Client: What is the target, and where does the binder sit?

Consultant: It is an Asp23/Gls24 family envelope stress response protein. The site is an exposed strand and its neighboring helices, and a 90-residue minibinder pairs its third strand with that edge. All structures and binding effects here come from prediction, not laboratory measurement.

Client: The target sequence is: MTADAPRDREQDGERDRNRDQDRLAEAAARAAEGVPGVAFLRPGVVDLLRTRVADRAPRLATGPGPRTQGVRVSRDATTGTWHIDLRLVLHRGHRALDVTRAVHTATLVATRGEPSVSVRVTVTGVV

The starting binder is: SNDPDDPANRQIVRIEVERVAPDVYILTLTVLINGEPFATFEAAATRARLAAAERFIFEIAAQFREEFGLTRPYRVERDGNRRTYIADPQ

The first mutant is F41D+E67Q. Binder F41, on strand 3, rests against target A96, T100 and V123, while E67, on helix 1, touches target L97 and pairs with R101. What happens?

Consultant: Predicted binding is far weaker than for the parent sequence, meaning the best design so far. No reliable pose emerges. Burying a charge in a nonpolar patch is a plausible cause, though the replacements are not separated.

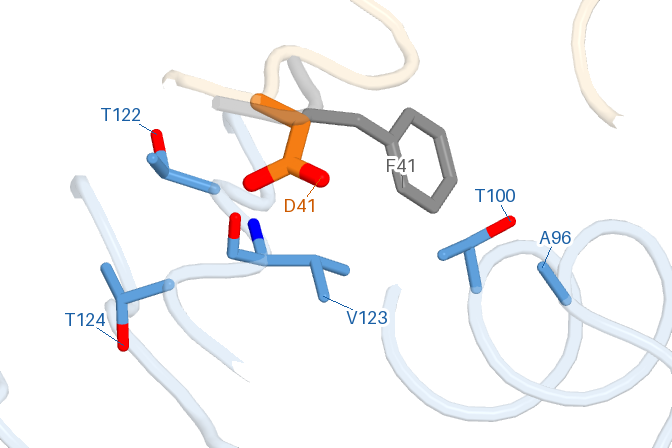
F41D overlaid on the parent pose near target A96, T100 and V123, with the old side chain gray, the new one orange and target residues blue. Dashes in these pictures mark polar contacts in a single prediction; a bond that most other predictions lack is treated as absent in the text.

Client: What about F38W? Binder F38, on strand 3, lies against target R101 and H104 and pairs its backbone with V121.

Consultant: It is predicted to bind better and becomes the parent sequence. W38 keeps those contacts, reaches target L97 and T100, and hydrogen bonds to H104. The larger ring, with its polar NH, probably suits this partly polar helix face.

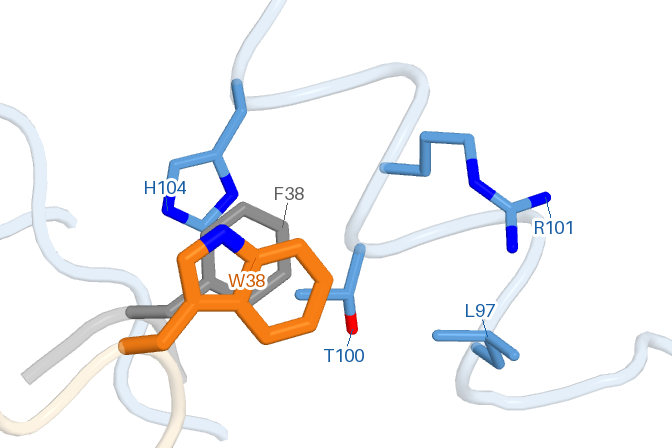
F38W beside target L97, T100, R101 and H104.

Client: And E42D? On strand 3, binder E42 touches target V46 and T122 and shares a backbone hydrogen bond with V123.

Consultant: This mutant scores below the parent sequence. The backbone bond survives, but D42 loses target T122 and sits near D47, suggesting repulsion between like charges.

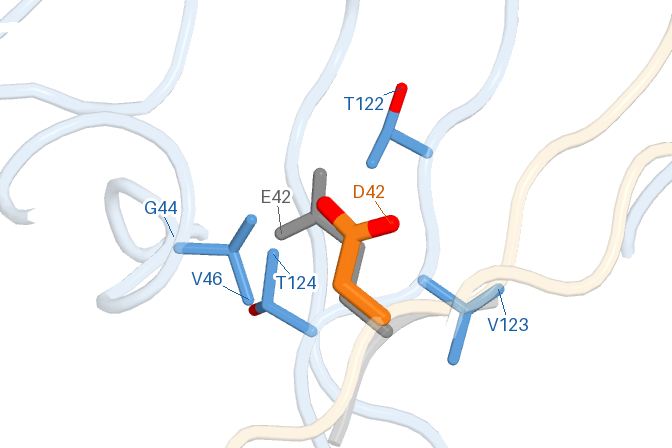
E42D near target V46, T122 and V123.

Client: Binder E18, on strand 1, forms a salt bridge with target R50. How does E18A fare?

Consultant: Predicted binding is weaker. A18 has no lasting target contact, and binder I26 and T28 also lose target R50. Such a small side chain may leave this patch poorly supported.

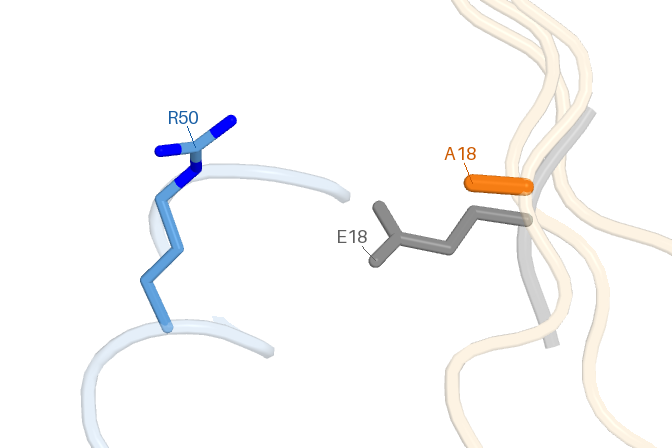
E18A with target R50.

Client: What of E18K+F41I, where binder E18 pairs with target R50 and F41 contacts target A96 and V123?

Consultant: The calculation disfavors it. K18 makes no stable contact, and I41 retains only target V123. A positive charge near arginine and the missing ring could each contribute.

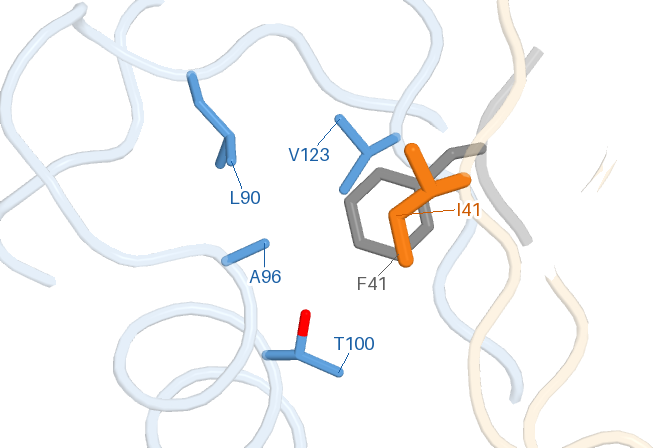
F41I among target L90, A96, T100 and V123.

Client: How about A39G+F41D? Binder A39, on strand 3, grazes target T100 and V121, while F41 meets target A96 and V123.

Consultant: It is far less likely to bind, by the model, and has no dependable pose. Glycine may loosen the strand, but both mutants carrying F41D lose their pose, which casts suspicion on the aspartate.

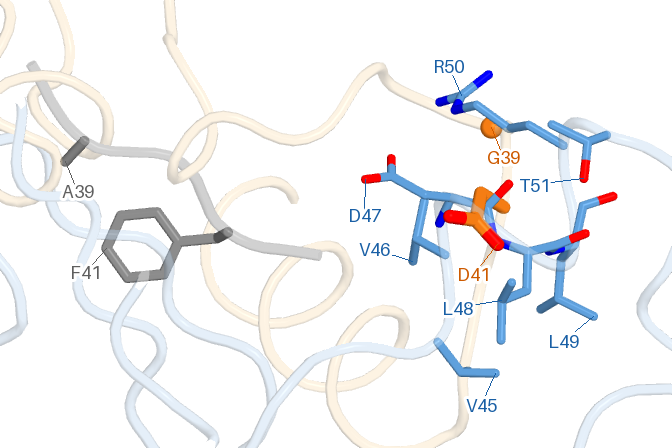
A39G+F41D overlaid on the parent pose, with target residues V45 through T51.

Client: And T40Y? Binder T40, on strand 3, hydrogen bonds to target R120, touches T122, and pairs with the backbones of V121 and V123.

Consultant: It is predicted to bind worse. The strand pairing holds, but Y40 leans on target R120 without the hydrogen bond, and binder W38 and F64 lose some packing. The bulky ring may shift its neighbors.

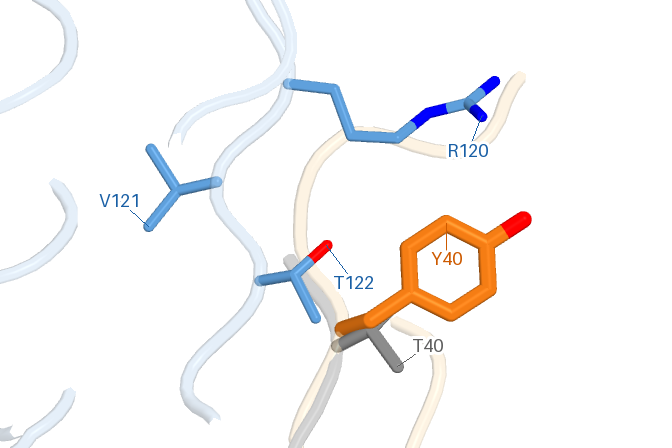
T40Y beside target R120, V121 and T122.

Client: Binder D5, in a loop, makes a salt bridge with target R101. What does D5F do?

Consultant: Predicted binding is stronger, so D5F joins F38W in the parent sequence. F5 lies against target L97 and R101, while binder D3 takes up the salt bridge. The loop apparently gains nonpolar contact without giving up charge pairing.

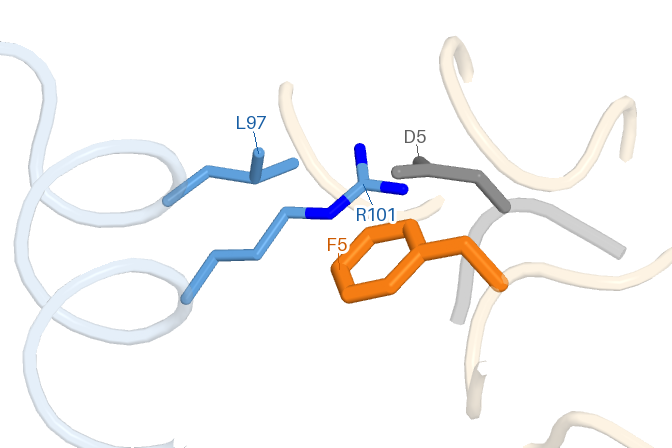
D5F with target L97 and R101.

Client: What about F5Y+Q63R? Binder F5 covers target L97 and R101, and Q63, on helix 1, touches target L97 and hydrogen bonds to its backbone.

Consultant: This pair scores far below the parent sequence. Y5 keeps the ring's contacts, but R63 has no settled partner and binder E67 loses its bridge to target R101. Arginine may be unwelcome near target R95 and R101, though the tyrosine cannot be cleared.

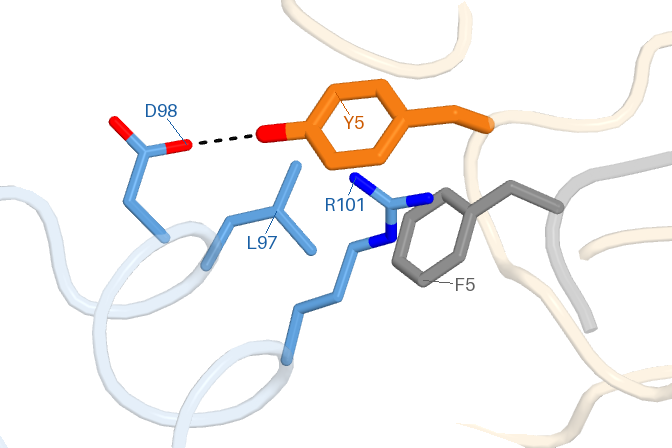
F5Y near target L97, D98 and R101.

Client: And D3L+F41M? Binder D3 pairs with target R101 from the loop, and F41 sits against target A96 and V123.

Consultant: The model makes it less likely to bind. L3 loses touch with the target, and M41 holds only target V123. Either the lost salt bridge or the reduced packing could be responsible.

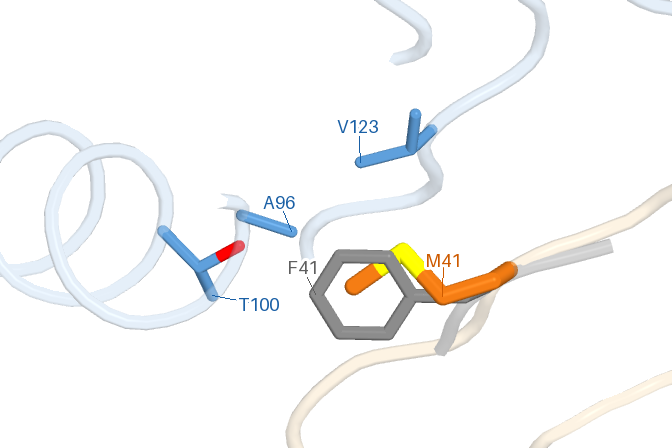
F41M near target A96, T100 and V123.

Client: Returning to binder E18 and its bridge to target R50, how does E18L do?

Consultant: Predicted binding is about the same, and the parent sequence stays. L18 makes no persistent contact, so the bridge looks dispensable. The contacts do not clearly explain why leucine is tolerated when alanine is not.

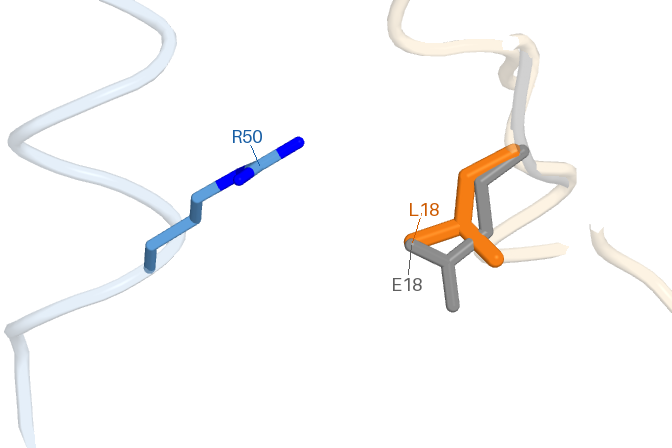
E18L with target R50.

Client: Binder F56, on helix 1, rests on target V126. What about F56H?

Consultant: It scores level with the parent sequence and is not kept. H56 only brushes target V126, suggesting that this contact contributes little.

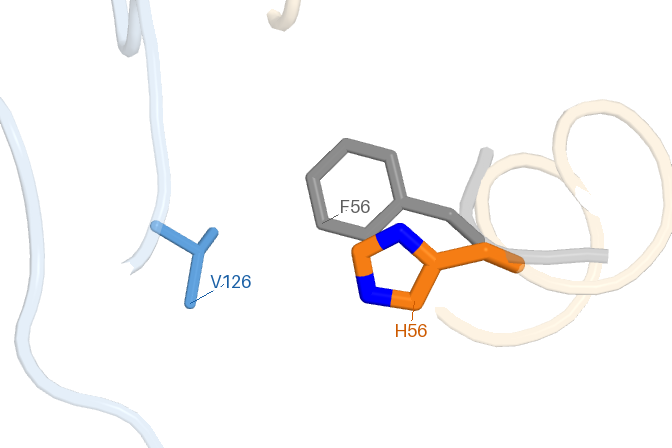
F56H beside target V126.

Client: And W38N? Binder W38 spans target T100, R101 and H104, with hydrogen bonds to H104 and the V121 backbone.

Consultant: Predicted binding is weaker. N38 still hydrogen bonds to both target partners, but the packing disappears. Polar bonds alone seem unable to replace the broad ring.

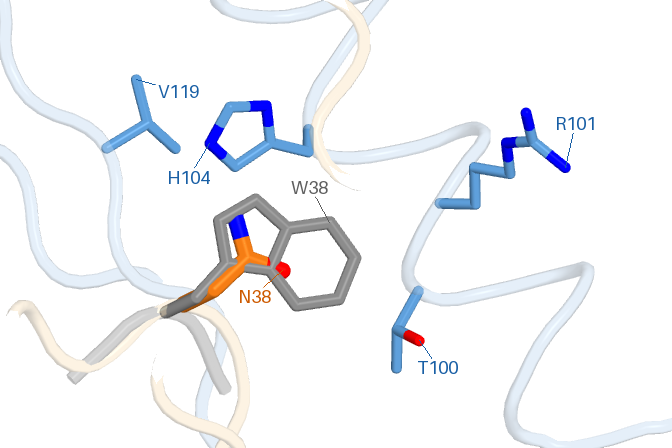
W38N among target T100, R101, H104 and V119.

Client: Binder F64, on helix 1, contacts target L97. What comes of F64Y?

Consultant: The calculation has no clear preference, so F64 stays. Y64 keeps target L97 and adds a hydrogen bond to T100, while binder I60 loses target A96. The gain and loss may cancel.

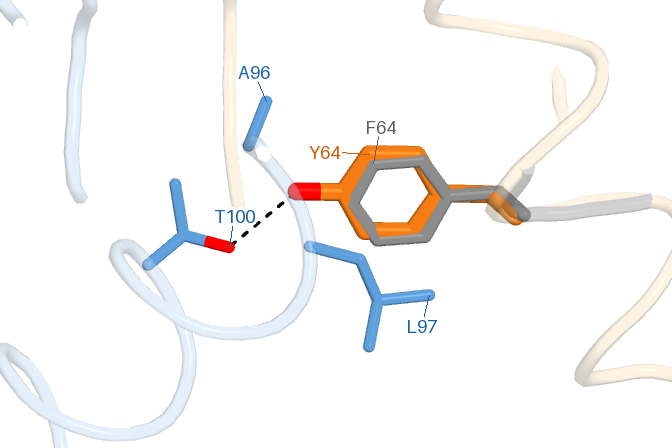
F64Y near target A96, L97 and T100.

Client: What about E18D, shortening the binder side chain that pairs with target R50?

Consultant: It is predicted to bind about equally well and is not carried forward. D18 scarcely reaches target R50, again suggesting that the bridge is optional.

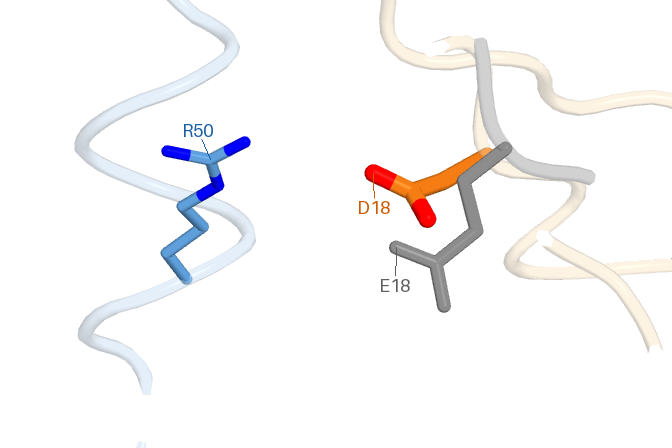
E18D with target R50.

Client: And F5L+I26V? Binder F5 meets target L97 and R101, while I26, on strand 2, meets target V46, L49 and R50.

Consultant: Predicted binding is essentially unchanged, leaving the parent sequence in place. Both smaller side chains keep their partners, so these positions seem to accept some nonpolar variety. Binder Q63 loses its contacts with target L97, which suggests those are not indispensable.

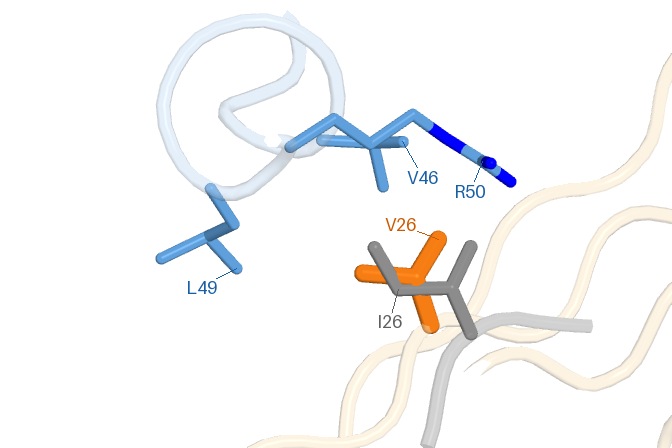
I26V beside target V46, L49 and R50.

Client: How does W38T fare, given that binder W38 lies across target T100, R101 and H104?

Consultant: It is disfavored by the calculation. T38 retains the backbone bond to target V121 and touches H104, but no longer hydrogen bonds to that histidine or reaches T100 and R101. Like asparagine, it probably covers too little of the helix.

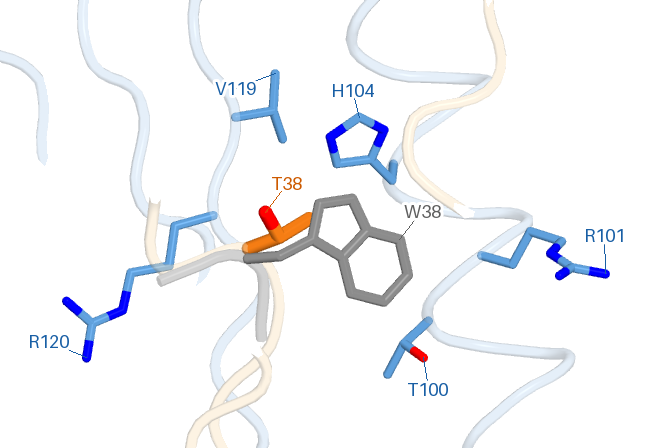
W38T near target T100, R101 and H104.

Client: What of T28I+T40V? Binder T28, on strand 2, skims target R50, and T40 hydrogen bonds to target R120 and touches T122.

Consultant: This mutant scores above the parent sequence and takes its place. I28 settles against target V46, and V40 contacts target R120 and T122 with the backbone pairing intact. Both are nonpolar, beta-branched residues that suit strands, which may explain the gain, but neither can be credited alone.

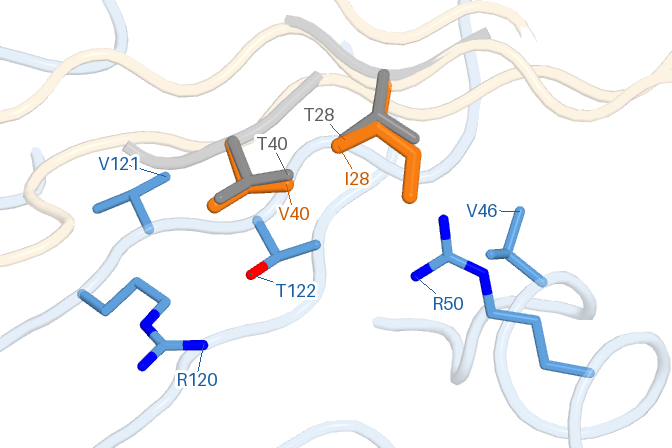
T28I+T40V with target V46, R50, R120 and T122.

Client: Binder V24, on strand 2, lightly touches target L49. What does V24Y do?

Consultant: It is about as likely to bind, by the model, so V24 remains. Y24 makes fuller contact with target L49, but that apparently adds little.

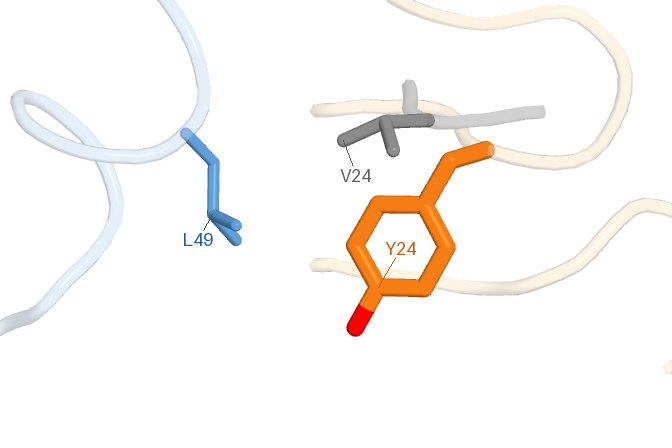
V24Y beside target L49.

Client: Which design comes out best overall?

Consultant: The one carrying D5F+T28I+F38W+T40V. It is predicted to bind far better than the start, with a confidently modelled interface.

Its sequence is: SNDPFDPANRQIVRIEVERVAPDVYILILTVLINGEPWAVFEAAATRARLAAAERFIFEIAAQFREEFGLTRPYRVERDGNRRTYIADPQ

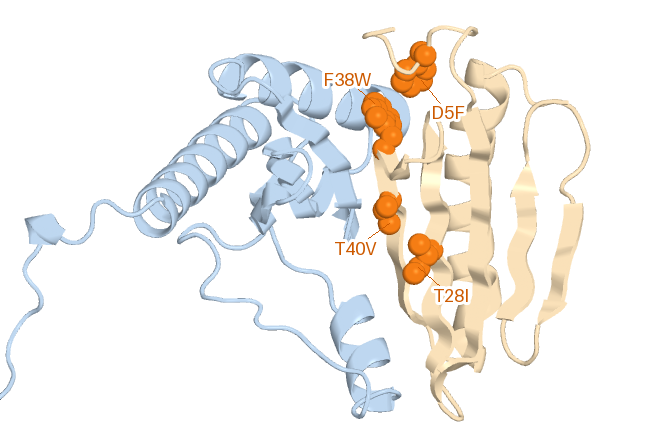
The final complex, with the target pale blue, the binder pale orange and side chains that differ from the start as orange spheres.

Client: So what does this target want from a binder?

Consultant: The predictions favor a strand paired with the backbones of target V121 and V123, carrying two large rings: binder W38 against target R101 and H104, and binder F41 against target A96, T100 and V123. Around these, they favor a nonpolar residue at binder position 5 over target L97 and R101, with acidic partners for that arginine nearby. They also favor binder I28 and V40 together, and glutamate over aspartate at 42. Binder positions 24, 56 and 64 tolerate the replacements tried, and 18 accepts leucine or aspartate.

The predictions disfavor small polar residues at binder position 38, tyrosine at 40 and alanine at 18. Mutants that replace F41, especially with aspartate, or that carry Q63R are also predicted to bind worse, though that evidence comes only from paired replacements.